How can one nanobody cover a greasy patch of helix while also accommodating the charges around it? That is the problem posed by this site on a histidine phosphotransferase from Desulfuromonadia. Leucine, isoleucine and aromatic side chains offer nonpolar surface, while acidic and basic residues nearby are costly to bury without a partner.

The target sequence is: MDQTKQKRHTVSIDPELMDIVPTFLEYRWQDVASLQDALAHEDPCLIRKIAHNLRGAGKSFGFGAVTGIGMRLERAALTGNWSRISKFIDLLIEYLERVQPVSGR

The starting nanobody is: ELQLVESGGGLVQAGGSLTVSCAASGRTSSIYLMGWSRQAPGKERELVAVITSAGVIYYADTVKGRFTISRDNAKNTLYLQMNSLKPEDTAMYYCAARGPSGDWYAYWGQGTQVTVSG

Here is the predicted structure of the unmutated complex.
Amino acid sequence: MDQTKQKRHTVSIDPELMDIVPTFLEYRWQDVASLQDALAHEDPCLIRKIAHNLRGAGKSFGFGAVTGIGMRLERAALTGNWSRISKFIDLLIEYLERVQPVSGR
Amino acid sequence: ELQLVESGGGLVQAGGSLTVSCAASGRTSSIYLMGWSRQAPGKERELVAVITSAGVIYYADTVKGRFTISRDNAKNTLYLQMNSLKPEDTAMYYCAARGPSGDWYAYWGQGTQVTVSG
């Protein structure tokens, strides 16, 4: 049986874009902090804005999981479902902690 | 089909400035990322700067603080303002775009030469 405690999230990134992936991921951690602040203030308009930007960032760089989490956050913010917003922020944190970008095609 | 045409290259003295442009035409509504790469003789092509459709900007460390990328969405034109130019910046500068197919290499211009003397 696999002895690892956590699941890695491999993502294939254009080789030429690999140099800026660390900066891209740094900005996603800033998004996490902004989402946590927006949740604490129960600000669904700001959560929707950040979620929309996550969707775009995911598409721009080929991080499909970031796109998917952004869609879920945007949907949860539209319904004011704070519990789901909190869970999707946690999902984003777990993803960013485990993501392994690899040079691909 | 998406087409990219660079212009504005030339010869400039070290410490000088130059702006290169990239006009995009065709299927521009599907562009997720645009940017500049460069290739010096005998070297591999390297990323210089990219800008997302939302206006988020990323620079290579070698140009940060000296170069500014910008986009005029109404004109579908991408710019690279290059300041404090060094001989090491001498290269062919290519405009590139990432579209729905997801391949950065799929959409390239012909390049514009920037030569920094001194």

The structures and binding effects described here all come from computation, and none is measured. Residues are numbered sequentially along each chain, not by an antibody scheme. Each round makes one substitution in the template, meaning the best design so far, and is judged against it.

What does Y105→F do in the binder's CDR3?

It is predicted to boost binding, and F105 enters the template. The tyrosine has no steady contact with the target, whereas the phenylalanine rests against target E16 and L17 and makes a backbone hydrogen bond to D14. Binder W104 also gains contact with target P15 and G104, although binder R98 loses its salt bridge to D14. Removing the hydroxyl plausibly makes the ring easier to bury and lets the loop settle differently.

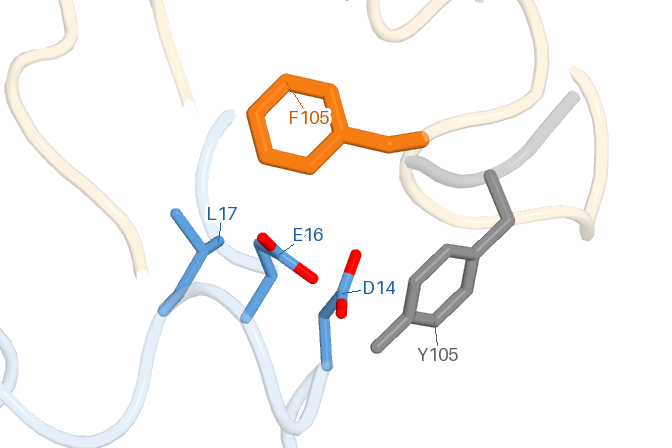
Y105→F beside target D14, E16 and L17, with the old binder laid onto the new pose, the old side chain gray, the new one orange and target residues blue. Here and below, any dashes link polar atoms that lie close in one sampled model; only those that persist from model to model count as bonds in the text.

How does Y58→R in the binder's CDR2 fare?

Predicted binding is much weaker, so the template keeps Y58. This tyrosine lies against target I20, T23, F24, Y27 and F61, a largely nonpolar helical surface. The arginine variant has no reliably modelled pose, but a flexible, charged side chain seems a poor match for such a patch.

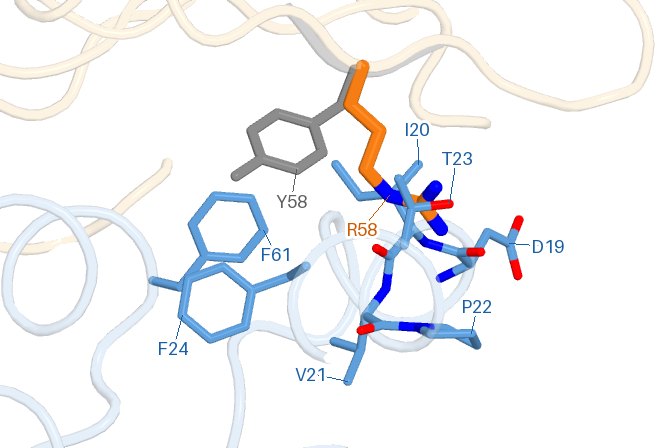
Y58→R laid onto the template's pose, near target residues including I20, T23, F24 and F61.

What about Y58→M at the same position?

This is predicted to be strongly deleterious and is set aside. The complex cannot be modelled with confidence, so the methionine's contacts are unknown. Since methionine is nonpolar, the result suggests that greasiness alone cannot replace the broad, rigid tyrosine side chain.

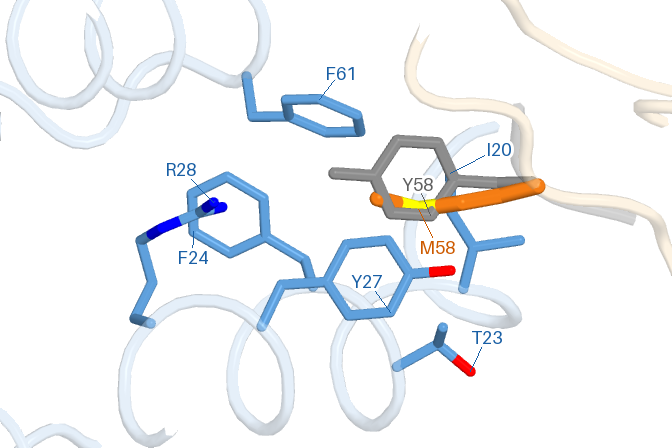
Y58→M with target I20, T23, F24, Y27, R28 and F61.

What follows from V50→Y in the binder's CDR2?

The predicted effect is strongly negative, and V50 stays. The valine only grazes target L17, I20 and F61, and the tyrosine variant finds no dependable pose. Light contact need not mean spare room: a large ring here probably crowds the interface.

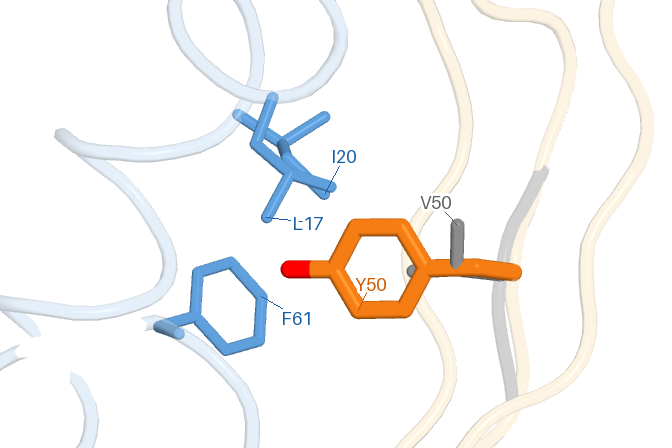
V50→Y laid onto the template's pose, with target L17, I20 and F61.

How does the binder respond to R98→E in CDR3?

The substitution is predicted to diminish binding greatly and is dropped. In the template, R98 leans on target S60 and hydrogen bonds to its backbone. Glutamate is shorter, oppositely charged and unable to donate that bond, which may explain the loss, though the variant's placement is too uncertain to tell.

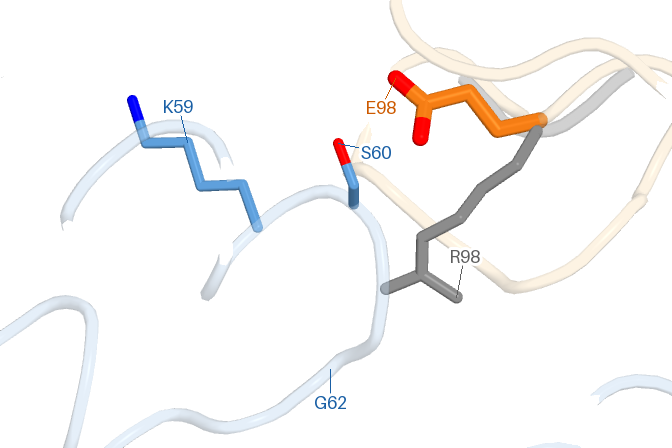
R98→E laid onto the template's pose, with target K59, S60 and G62.

What happens with L33→Y in the binder's CDR1?

Predicted binding is far weaker, leaving the template unchanged. L33 makes a nonpolar contact with target L17, and no trustworthy pose emerges with tyrosine in its place. A likely reading is that the space suits a leucine but cannot take a longer ring with a polar tip.

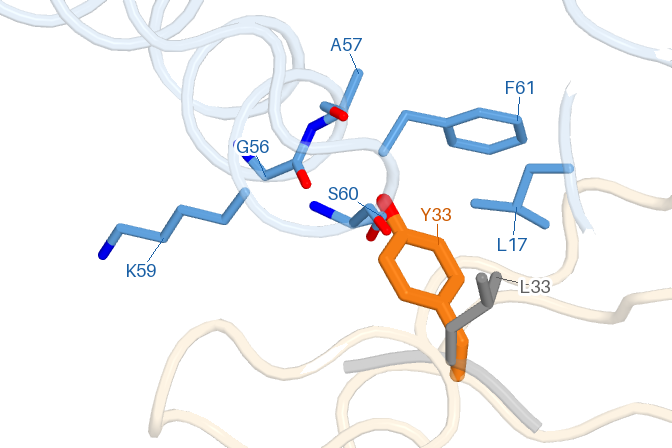
L33→Y laid onto the template's pose, near target residues including L17, K59, S60 and F61.

And Y32→P, one residue earlier in CDR1?

The predicted effect is negative, so Y32 remains. The tyrosine lies along target K59 and makes a backbone hydrogen bond to S60. Proline keeps that bond and touches S60, but gives up K59. The cost could come from that lost contact or from proline's constraint on the loop.

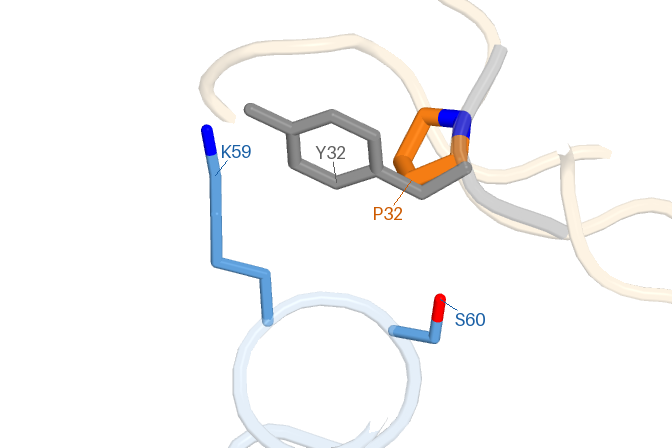
Y32→P with target K59 and S60.

What comes of W104→Y in the binder's CDR3?

It is predicted to be beneficial, and the template now carries Y104 alongside F105. The tryptophan contacts target I13, D14, P15 and G104. Tyrosine lets go of I13, keeps the other three, and reaches target R105, both touching it and hydrogen bonding to its backbone. It appears to preserve enough aromatic surface while adding a polar link to this target loop.

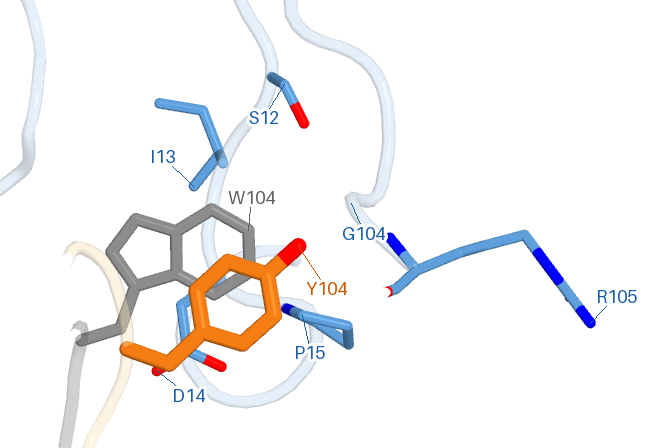
W104→Y with target S12, I13, D14, P15, G104 and R105.

How does Y58→L in CDR2 compare with this template?

Predicted binding is much weaker, and the leucine is not kept. It meets the same five target residues as tyrosine: I20, T23, F24, Y27 and F61. Around it, binder V50 and T52 gain contact with target F61, while binder V56 loses target Y27. CDR2 seems to shift around the smaller side chain without recovering what tyrosine supplies.

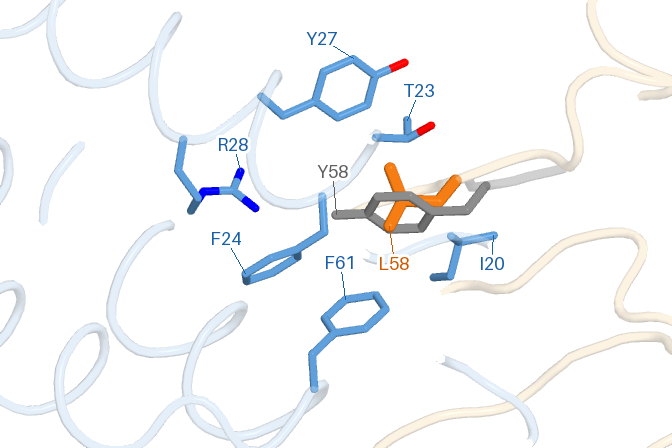
Y58→L with target I20, T23, F24, Y27, R28 and F61.

What is the effect of I57→K, also in the binder's CDR2?

The predicted effect is positive, and K57 joins the template. Isoleucine and lysine both merely brush target Y27, so the contacts do not explain the gain. A charged side chain may simply suit a position at the edge of the interface.

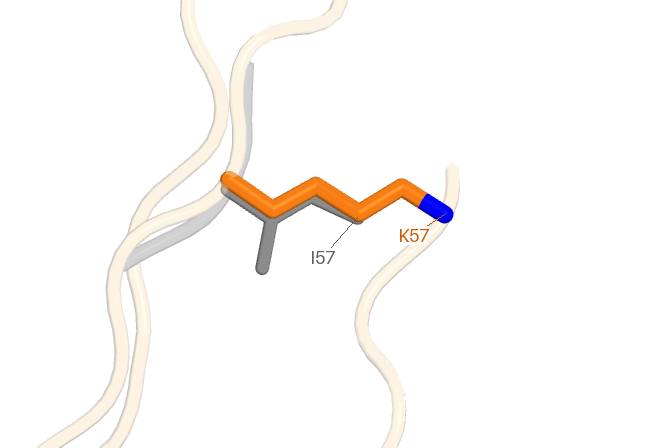
I57→K, with no target residue close enough to be drawn.

Where does R98→M in the binder's CDR3 lead?

It is predicted to diminish binding sharply, so R98 is retained. In the current template the arginine hydrogen bonds to the backbones of target K59 and S60 and sits against S60. With methionine, the nanobody adopts a different pose in which this residue touches target P22. Together with the glutamate result, this suggests that arginine's hydrogen bond donors help hold the binder in position.

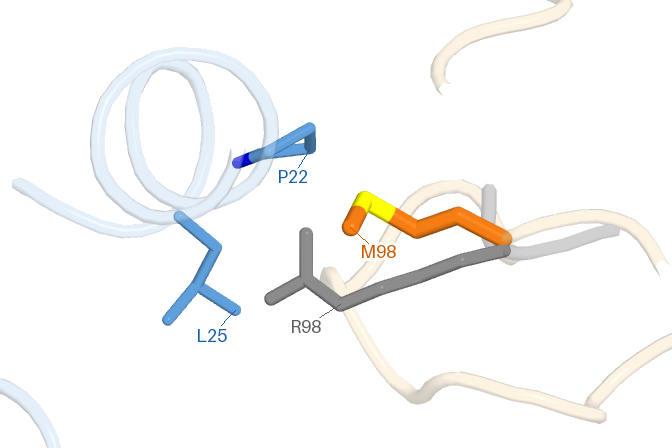
R98→M with target P22 and L25, the old binder laid onto the new pose.

What does T52→S change in the binder's CDR2?

Predicted binding becomes far weaker, and T52 stays. Threonine lightly touches target S60 and F61, while serine retains only a glancing contact with S60. So small a difference hardly accounts for so large an effect. The missing methyl group may help shape the loop or fill space near F61.

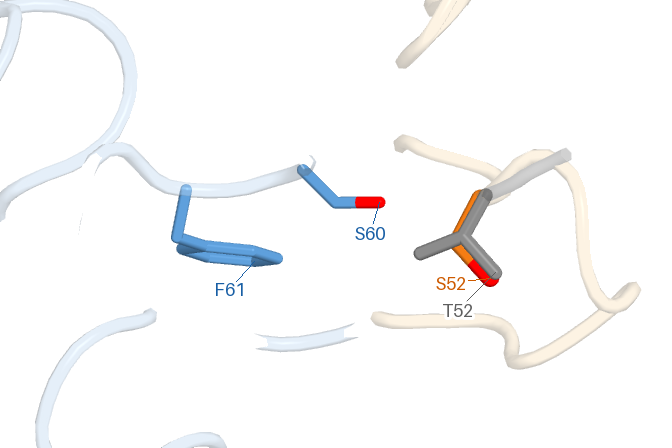
T52→S with target S60 and F61.

How does the binder take Y58→F?

The substitution is predicted to be strongly deleterious and is discarded. Phenylalanine contacts target I20, T23, F24, Y27 and F61 just as tyrosine does, so the contacts offer no explanation. The two differ only by a hydroxyl, which implies that this group matters even though no hydrogen bond to the target is evident for it.

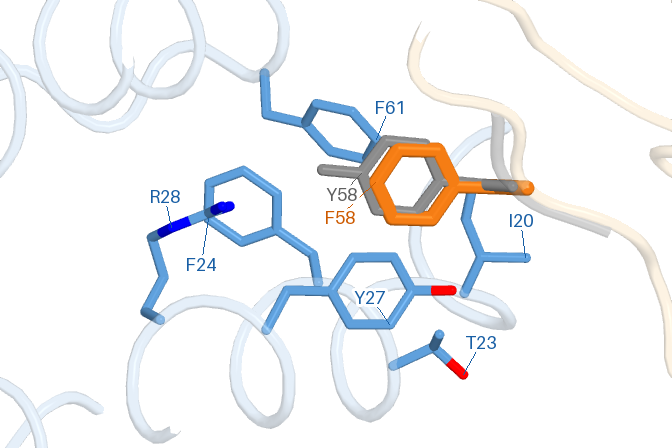
Y58→F with target I20, T23, F24, Y27, R28 and F61.

What results from Y32→N in the binder's CDR1?

Predicted binding is weaker, and the template is unchanged. At this stage Y32 engages the target through its backbone hydrogen bond to S60. Asparagine loses that bond and only skims S60, and binder Y58 loses contact with target T23. A small displacement of CDR1 may be felt across the interface.

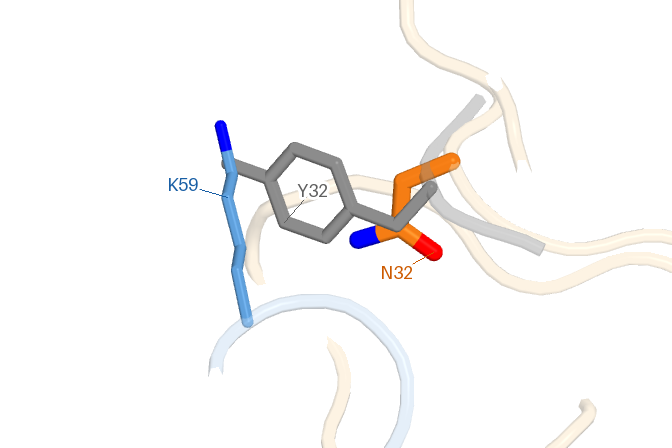
Y32→N with target K59.

What about Y58→N in CDR2?

The predicted effect is strongly negative, so the binder keeps Y58. No convincing pose is found for the variant. Asparagine is small and polar, and presumably cannot cover the target surface around I20, F24 and F61. Hydrogen bonding capacity without the ring seems no more sufficient than the ring without its hydroxyl.

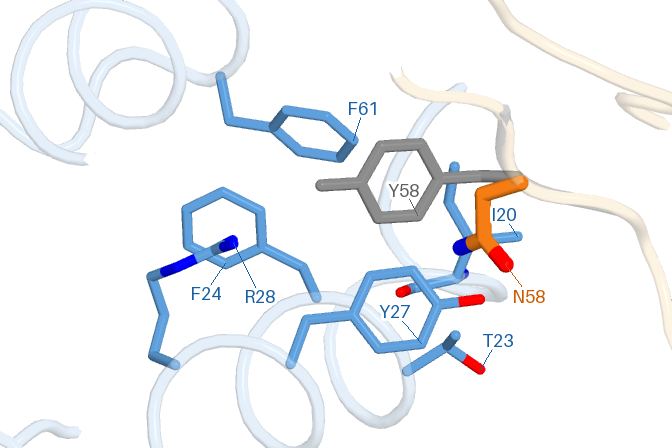
Y58→N laid onto the template's pose, with target I20, T23, F24, Y27, R28 and F61.

How does Y32→E in the binder's CDR1 turn out?

It is predicted to be about neutral, and Y32 stays in the template. Glutamate preserves the backbone hydrogen bond to target S60 and adds both packing and a salt bridge with K59. An exposed ion pair often gains little over the same charges in water, which may be why the new contacts bring no clear advantage.

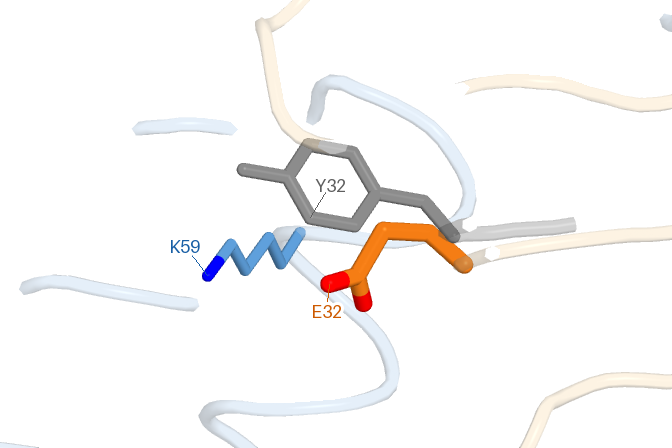
Y32→E with target K59.

What does Y104→D do in the binder's CDR3?

It is predicted to diminish binding and is not adopted. Tyrosine spans target D14, P15, G104 and R105 and bonds to the R105 backbone. Aspartate touches only D14, bringing two negative charges together, and binder R98 loses its hydrogen bond to the backbone of target K59. Lost coverage and repulsion probably both contribute.

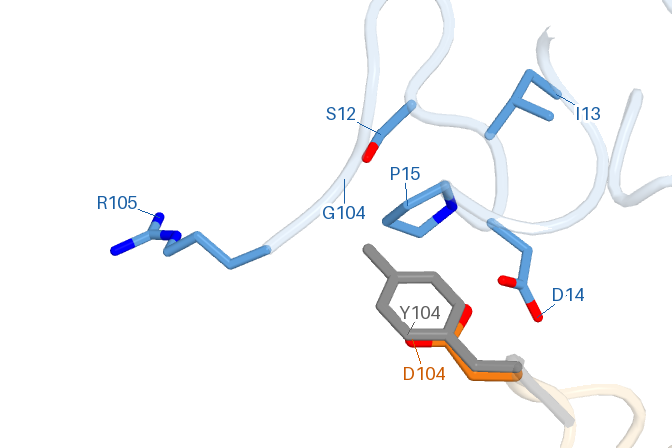
Y104→D with target S12, I13, D14, P15, G104 and R105.

Which design ranks highest overall?

It is the one combining Y105→F, W104→Y and I57→K. Its predicted binding is much stronger than that of the starting nanobody, and its interface is modelled with confidence.

Its sequence is: ELQLVESGGGLVQAGGSLTVSCAASGRTSSIYLMGWSRQAPGKERELVAVITSAGVKYYADTVKGRFTISRDNAKNTLYLQMNSLKPEDTAMYYCAARGPSGDYFAYWGQGTQVTVSG

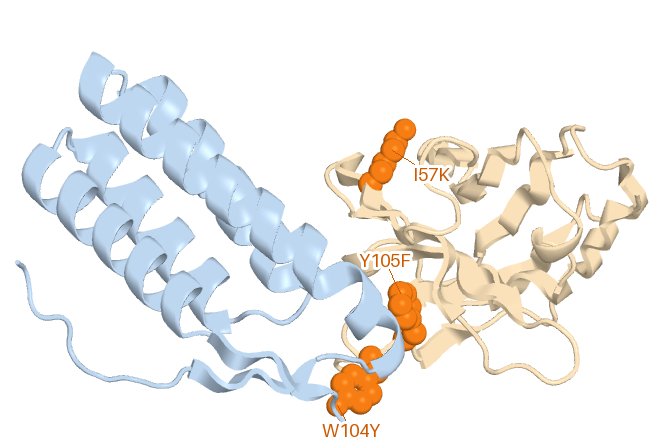
The whole final complex, with the target pale blue, the binder pale orange and the side chains that differ from the start as orange spheres.

What, then, does this target want from a binder?

The predictions favor tyrosine at binder position 58, against target I20, T23, F24, Y27 and F61, and arginine at 98, bonding to the backbone of target K59 and S60. Every replacement tried at either position is strongly disfavored. In CDR3 they also favor tyrosine at 104, reaching target R105, and phenylalanine at 105, over target E16 and L17.

The modelled framework takes part too, though it is not varied here. Binder S37 hydrogen bonds to target E16, R45 forms a salt bridge with it and W108 rests against it, while binder L47 covers target E16, L17 and I20.

Elsewhere on the binder, the predictions favor threonine over serine at 52, lysine over isoleucine at 57, and tyrosine or glutamate over proline or asparagine at 32. They argue against enlarging L33 or V50 to tyrosine, and against placing aspartate at 104, next to target D14.